# A minibinder against a Gemella NAD(P)H-dependent oxidoreductase

Target sequence, possibly one domain of the enzyme: MRQKELLEQWKSAEVVFIYMPLHNFNVVSKFKDYIDNIMIVNETFKCEVESLIGLDDSNKQITFIITSGGEFDKHIQYTNLDFAVQYVRGVFSILGIDKVKVIRVEGLDLAFNNKEKIVEKGISDLKEWIDEFSSRNK

Starting binder, 66 residues: MNGSIELIIASPGGPLLKAHFSLESPESLEEALARVRARRDDPHAAQILRFVVRLLEEYQRRRREQ

Predicted starting complex, target first:
């Protein structure tokens, strides 16, 4: 019953907002469990002879908000350590969803940063995105 | 943004908070806000509350303008 409800709510949503902290360079484990409950063969994607075909509404909009204590991009982040965002973009692409907006809120635990200012900037970015998205749907 | 909205909040070591609501249903939006506010003891609560409350308030404001 719970998985059927999760899948029905996922399918019906025009807009999905996802908020989590970066945890061990990736998504939080409970989010992976959620993904396992919505990535279902013949419900949200299907296998064709040489391809995977997404079954979700291509107009579904995902906004992925990810927070971190450190400034992930300022250190040795030039390697392929952006696993959380890559995972989210990749799995939703399999479902047929290309509209993924990522909002990064970084540096929250660095002593020289103003945490409140960083949070307010993230909220401002989210509001600007919501305004832009709403205008494009007119 | 007239249809159903899915909100997913994940925290390390805690359960997934999920809220499903519609801008066309004031009751569903108020229920979503109540569920978010109930997570005050979450280790990431301050950050979660700032973003999620602001998000839901923005959607509530847009509903009033319709």
């Amino acid at each position: 019953m719970r998985q059927k409800e999760l899948l029905e709510q996922w399918k019906s949503a025009e807009v999905v907002f996802i908020y989590m902290p970066l945890h061990n360079f990736n998504v939080v484990s409970k989010f992976k469990d959620y993904i396992d409950n919505i990535m279902i063969v013949n419900e949200t994607f299907k296998c064709e002879v040489e391809s995977l075909i997404g079954l979700d509404d291509s107009n579904k909009q995902i906004t992925f908000i990810i927070t971190s204590g450190g400034e992930f991009d300022k250190h040795i982040q030039y390697t392929n350590l952006d696993f959380a965002v890559q995972y989210v973009r990749g799995v939703f692409s399999i479902l047929g969803i290309d509209k993924v907006k990522v909002i990064r809120v970084e540096g929250l635990d660095l002593a020289f940063n103003n945490k409140e200012k960083i949070v307010e900037k993230g909220i401002s970015d989210l509001k600007e995105w919501i305004d832009e998205f709403s205008s494009r749907n007119k | 943004m007239n249809g159903s909205i899915e909100l997913i909040i994940a925290s390390p070591g805690g359960p997934l908070l999920k809220a499903h609501f519609s801008l066309e249903s004031p009751e569903s939006l108020e229920e979503a806000l109540a569920r978010v506010r109930a997570r005050r003891d979450d280790p990431h609560a301050a950050q979660i509350l700032r973003f999620v409350v602001r998000l839901l308030e923005e959607y509530q404001r847009r509903r009033r303008e319709q």

The binder's first strand pairs with the target's Val15–Tyr19 strand through backbone hydrogen bonds. To one side, the binder's second strand and the preceding loop meet target Gln9, Lys30 and Tyr34. To the other, its second helix lies across target Phe17, Tyr19 and the helix carrying Ile123, Leu126 and Ile130.

Every structure and binding effect described here is predicted by computation, not measured. Each step edits the reference, the best design so far. Edited residues belong to the binder, and their contact partners to the target.

## The flanks and the loop between the strands

Step 1 is Lys18Val + Arg62Tyr. Lys18, in the second strand, touches Leu6 and Tyr34 and hydrogen-bonds to Gln9. Arg62, in the second helix, touches Ile130, forms a salt bridge with Asp131 and hydrogen-bonds to Ser134. The pair is predicted to strengthen binding and enters the reference. Val18 keeps Leu6 and Tyr34, while Tyr62 rests against Ser134. Uncharged packing may serve better than the lost polar links, though this step cannot divide the credit.

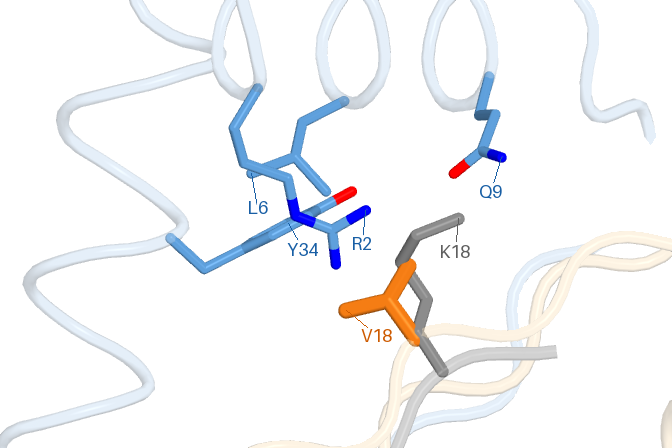
Lys18Val beside target Arg2, Leu6, Gln9 and Tyr34, with the old side chain gray, the new one orange and target residues blue. The close-ups each come from a single predicted structure, whose polar contacts are dashed; the text goes by what most predictions agree on, which may be fewer bonds.

Step 2, Gly14Val, changes a loop residue that only grazes Lys30. The predicted effect is positive, and the edit is kept. Valine is just as marginal to the interface, so the contacts do not explain the gain.

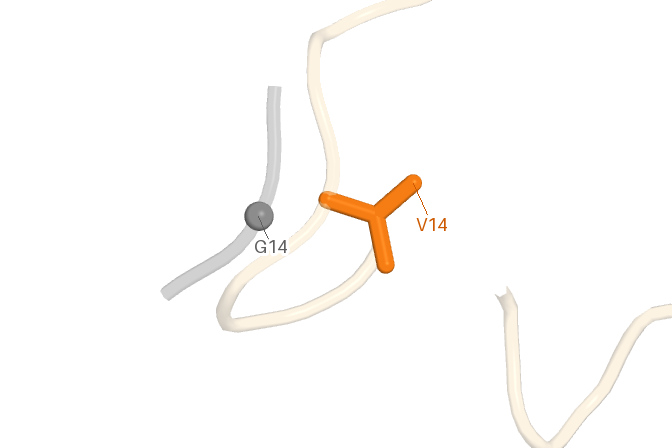
Gly14Val, with no target residue near enough to draw.

## The paired strand and its neighbors

Step 3 is Ala10Leu + Pro12Glu. Ala10 shares a backbone hydrogen bond with Tyr19 and touches Val28; Pro12, in the loop, lies against Pro21, His23 and Val28. Binding is predicted to weaken, so the reference stands. Leu10 adds Met20, Lys30 and Phe31, but Glu12 retains only His23, with a hydrogen bond, and binder Leu16 loses Lys30 and Tyr34. Leucine may crowd its neighbors, or the loop may miss its rigid proline.

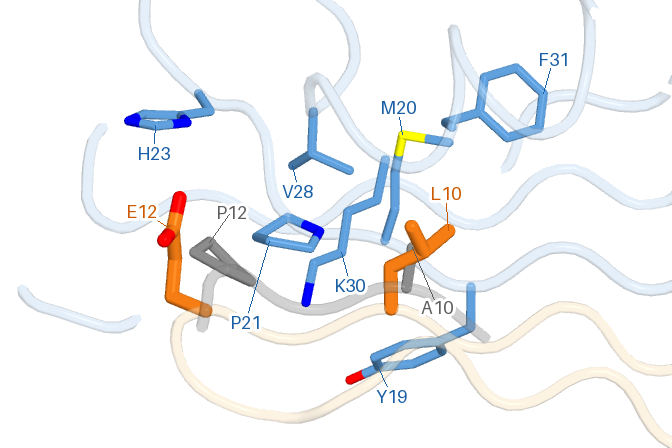
Ala10Leu + Pro12Glu among target Tyr19, Met20, Pro21, His23, Val28, Lys30 and Phe31.

Step 4 combines Ile8Asp + Ile48Leu. Ile8 pairs its backbone with Phe17 and Tyr19 and nestles among Val16, Ile18, Phe31 and Tyr34. Ile48, in the helix, touches Tyr19. The predicted effect is strongly negative. The binder adopts a different pose in which Asp8 touches only Lys30, although Leu48 still reaches Tyr19. The likely cause is the cost of placing a carboxylate in a hydrophobic pocket.

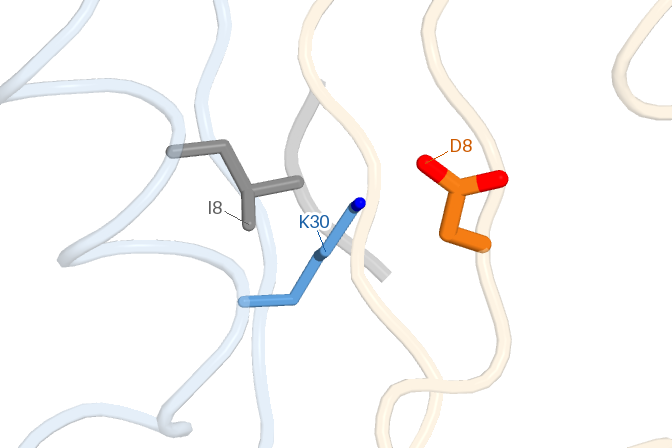
Ile8Asp near target Lys30, with the old binder superimposed on the new pose.

Step 5 makes Leu7Ile + Ser11Lys. Leu7 leans on Phe17, and Ser11 brushes Pro21 and Val28. These edits are predicted to weaken binding greatly. Ile7 now hardly reaches Phe17, Lys11 gains nothing, and binder Ile8 loses Val16. Branching nearer the backbone may spoil the fit at position 7, but the lysine could also be responsible.

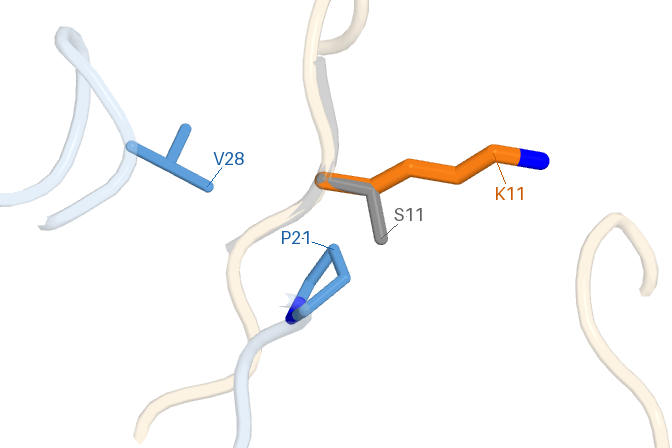
Ser11Lys beside target Pro21 and Val28.

Step 6, Ser11Tyr + Val18Ala, alters the same serine along with the valine that now touches Met1, Leu6 and Tyr34. A large loss of binding is predicted. Tyr11 meets Pro21, but Ala18 makes only glancing contacts. Alanine is probably too short to cover this patch, although both larger replacements for Ser11 have also accompanied losses.

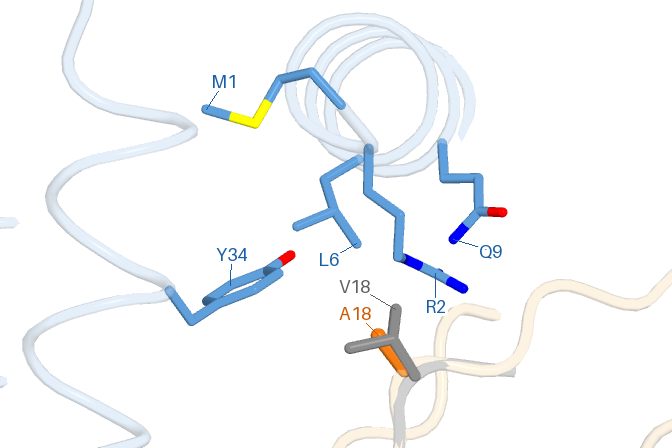
Val18Ala with target Met1, Arg2, Leu6, Gln9 and Tyr34.

Step 7 is Gly3Asn, near the binder's N-terminus, where glycine lightly touches Glu14. Predicted binding is essentially unchanged, and the reference keeps glycine. Asparagine makes the same faint contact, suggesting that this side chain matters little.

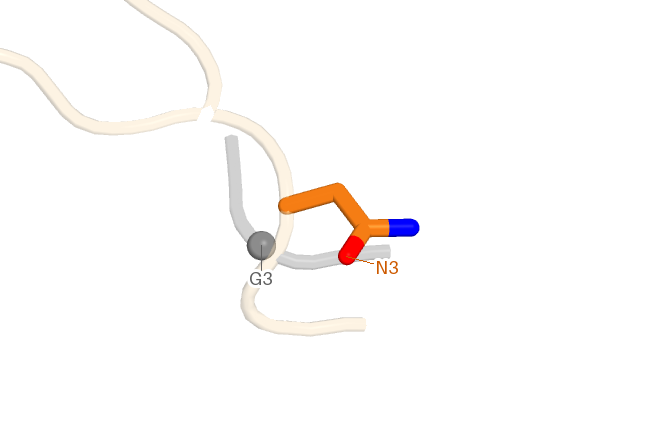
Gly3Asn, with no target residue within drawing range.

## The helix face and the pockets along the strand

Step 8 joins Leu55Phe + Tyr59Asn in the helix. Leu55 contacts Phe17 and Leu126, while Tyr59 covers Val15, Ile130 and Phe133. The predicted effect is large and negative. Phe55 keeps Phe17 but exchanges Leu126 for Ile130, and Asn59 has no lasting partner. The small polar amide probably leaves a hydrophobic patch uncovered, and the ring at 55 may fit poorly too.

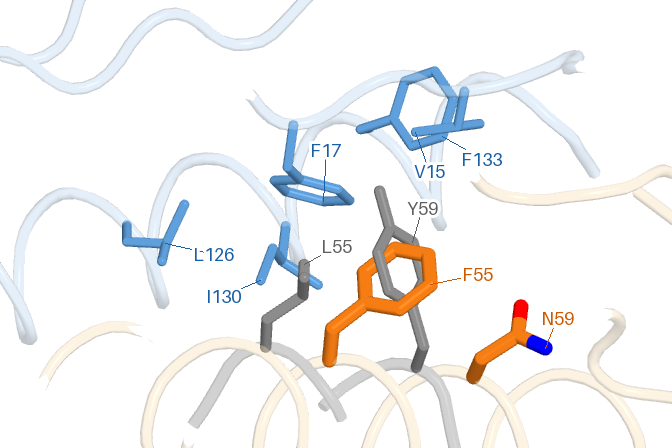
Leu55Phe + Tyr59Asn against target Val15, Phe17, Leu126, Ile130 and Phe133.

Step 9 is Glu6Ile + Ala10Met, both in the first strand. Glu6 touches Gln9 and hydrogen-bonds to Tyr34 and the Trp10 backbone; Ala10's side chain reaches only Val28. Together they are predicted to strengthen binding, and both join the reference. Ile6 contacts Gln9, Trp10, Ala13 and Val16, Met10 reaches Pro21 as well as Val28, and both keep their backbone pairing. Broader nonpolar contact plausibly outweighs the lost hydrogen bonds, though neither edit is tested alone.

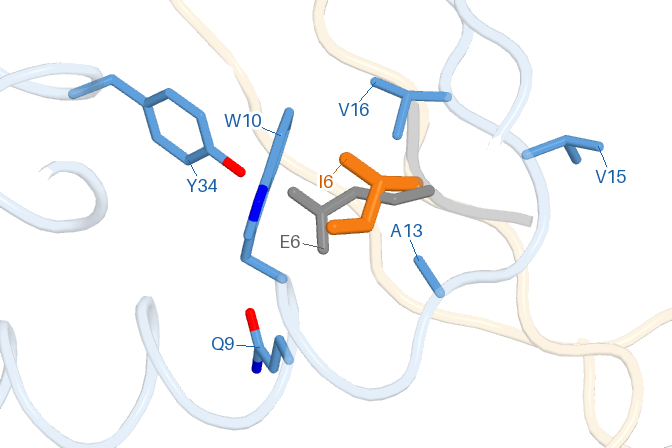
Glu6Ile among target Gln9, Trp10, Ala13, Val15, Val16 and Tyr34.

Step 10 makes Met10Leu + Arg50Lys. Met10 touches Pro21 and Val28, and Arg50, in the helix, forms a salt bridge with Glu116 and lies along Val119. Predicted binding falls sharply. Leu10 gives up Pro21 for Met20, Lys30 and Phe31, while Lys50 loses both partners and merely skims Ile123. The missing salt bridge may matter, as may leucine's branched shape, which also appears in the loss at step 3.

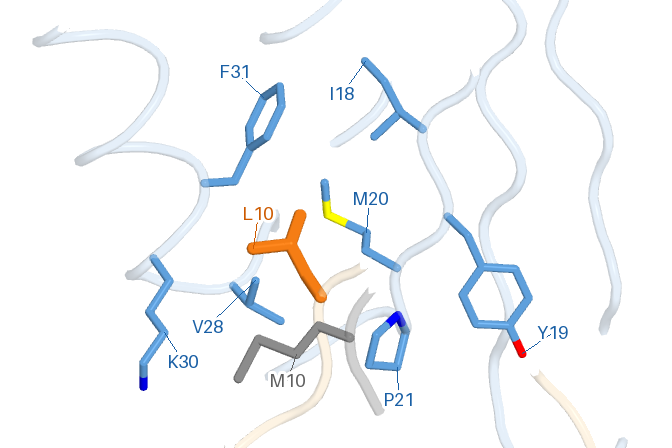
Met10Leu with target Ile18, Tyr19, Met20, Pro21, Val28, Lys30 and Phe31.

Step 11 is Asn2Leu + Phe51Lys. Asn2 scarcely meets Glu14, whereas Phe51 sits in a pocket formed by Tyr19, Ile65, Val105, Val119, Gly122 and Ile123. The combination is predicted to weaken binding severely. The pose shifts, Lys51 retains only Ile123, and Leu2 finds no stable contact. Replacing a buried ring with a charged chain is the likelier cause.

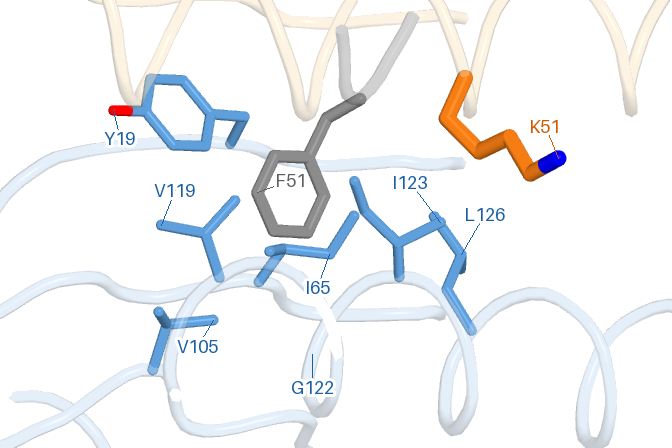
Phe51Lys at target Tyr19, Ile65, Val105, Val119, Gly122, Ile123 and Leu126.

Step 12, Tyr62Arg, restores the starting residue where tyrosine now contacts Phe133 and Ser134. The predicted effect is strongly negative. Arginine hydrogen-bonds to Ser134 but loses Phe133, and its earlier salt bridge with Asp131 does not return. This single edit shows a predicted preference for tyrosine, probably because its ring packs with Phe133.

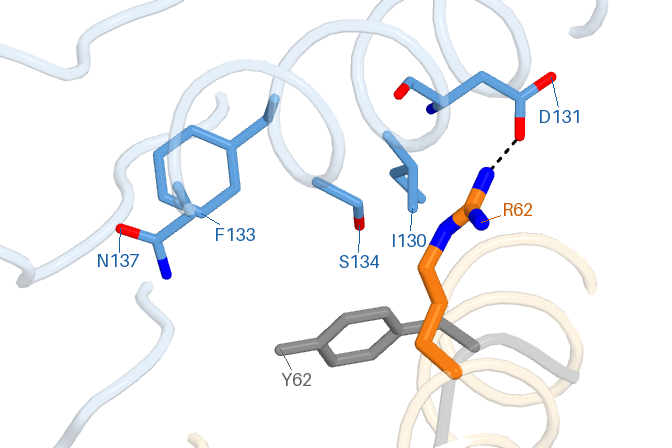
Tyr62Arg beside target Ile130, Asp131, Phe133, Ser134 and Asn137.

Step 13 pairs Leu16His + Phe51Tyr. Leu16, in the loop, touches Lys30 and Phe31, and Phe51 occupies its pocket beside Tyr19. The prediction is weaker binding. The pose shifts, His16 only grazes Lys30, and Tyr51 lies outside the pocket against Ile123 and Lys127. The pocket may have no room or partner for a hydroxyl, and the lost leucine packing could add to the cost.

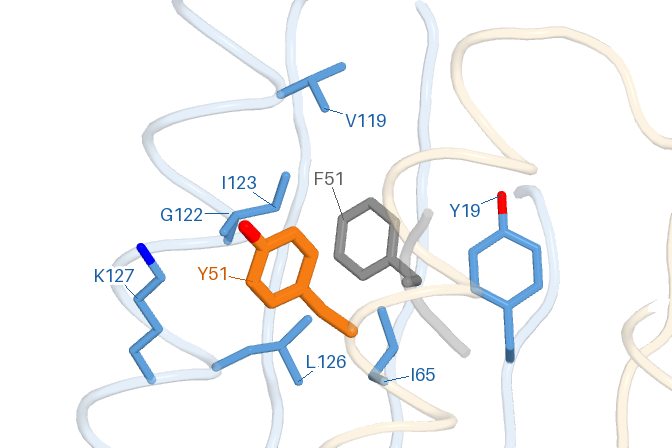
Phe51Tyr with target Tyr19, Ile65, Val119, Gly122, Ile123, Leu126 and Lys127.

Step 14 is Pro12Ala + Leu55Val. Pro12 rests on Pro21, and Leu55 on Phe17 and Leu126. Binding is predicted to be much weaker. Ala12 almost loses Pro21, while Val55 keeps both partners. The contacts explain this only partly: the loop may become looser, and valine is both shorter than leucine and less suited to a helix.

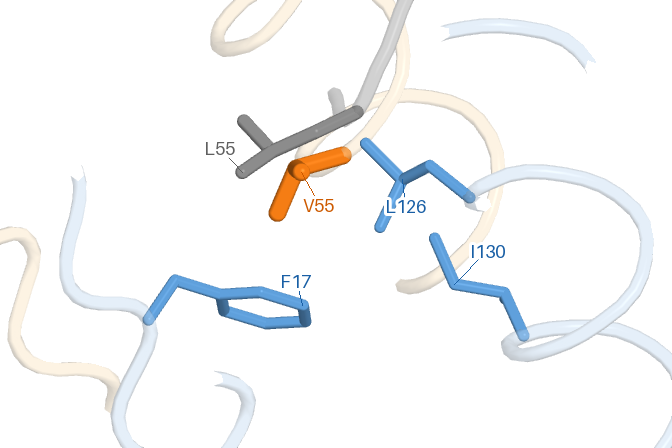
Leu55Val against target Phe17, Leu126 and Ile130.

Step 15 makes Ile8Leu + Phe51Ser. Ile8 contacts Ile18, Phe31 and Tyr34, while Phe51 fills the pocket on the other side of the paired strands. The predicted effect is again large and negative. The pose shifts; Leu8 keeps its backbone pairing but loses Phe31, and Ser51 touches only Ile123. Vacating the phenylalanine pocket probably dominates, since all the replacements at 51 lose it.

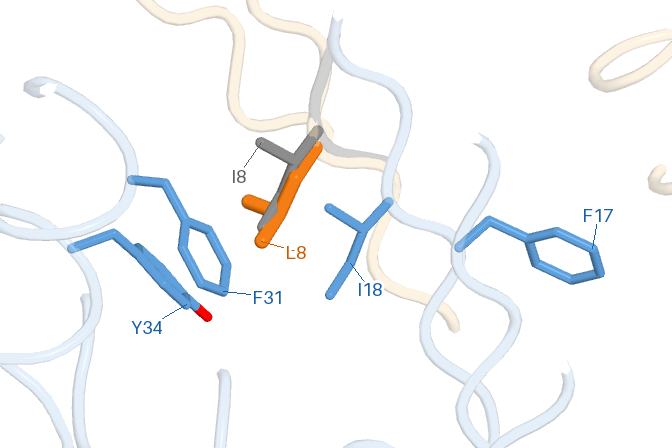
Ile8Leu among target Phe17, Ile18, Phe31 and Tyr34.

Step 16 is Leu7Val + Met10Pro. Leu7 touches Phe17; Met10 contacts Pro21 and Val28 and pairs its backbone with Tyr19. The edits are predicted to weaken binding. Val7 keeps Phe17, and Pro10 meets Met20, Val28, Lys30 and Phe31, but the hydrogen bond to Tyr19 disappears. Proline has no backbone NH to donate, which probably frays this end of the strand pairing.

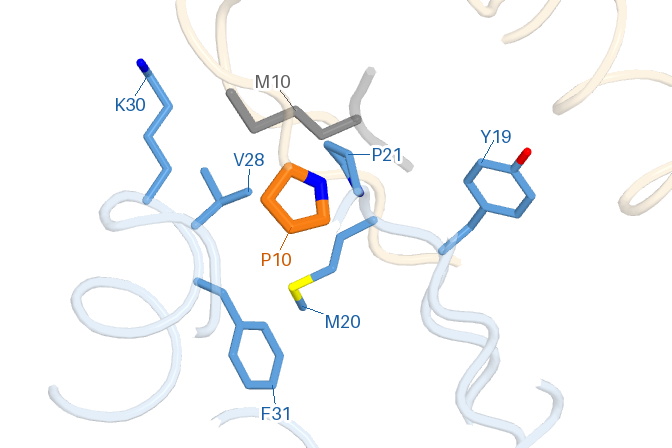
Met10Pro with target Tyr19, Met20, Pro21, Val28, Lys30 and Phe31.

## The interface as a whole

The best design is the reference from step 9, carrying Glu6Ile + Ala10Met + Gly14Val + Lys18Val + Arg62Tyr. Its interface is modelled with confidence, and it is predicted to bind much more strongly than the starting binder.

Final sequence: MNGSIILIIMSPGVPLLVAHFSLESPESLEEALARVRARRDDPHAAQILRFVVRLLEEYQRYRREQ

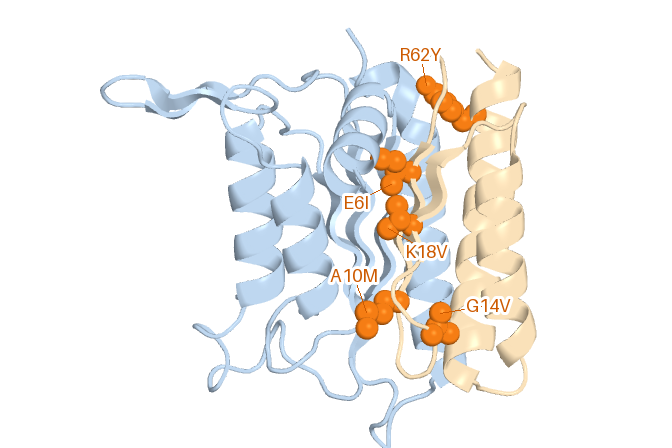
The final complex, with the target pale blue, the binder pale orange and the side chains that differ from the start shown as orange spheres.

The predictions favor a binder that pairs its backbone with target Val15, Phe17 and Tyr19 and covers the nonpolar surface on both sides. Along the binder's strands, they favor isoleucine at 8 against target Ile18, Phe31 and Tyr34, isoleucine at 6, leucine at 7, methionine at 10 and valine at 18. In the loop they favor keeping Ser11, Pro12 and Leu16, and placing valine at 14, for reasons the contacts leave open.

On the binder's helix, they favor phenylalanine at 51 in the pocket by target Ile65 and Val105, leucine at 55 against target Phe17 and Leu126, and tyrosines at 59 and 62 beside target Phe133. Binder Arg50 supplies a peripheral salt bridge to target Glu116.

The predictions argue against charged or polar groups at binder positions 8 and 51, proline in the paired strand, and shrinking the side chains at 18, 55 or 59. Even conservative swaps accompany predicted losses, so shape appears to matter along with hydrophobicity. Only the preferences for Val14 and Tyr62 rest on single edits; the others are inferred from pairs.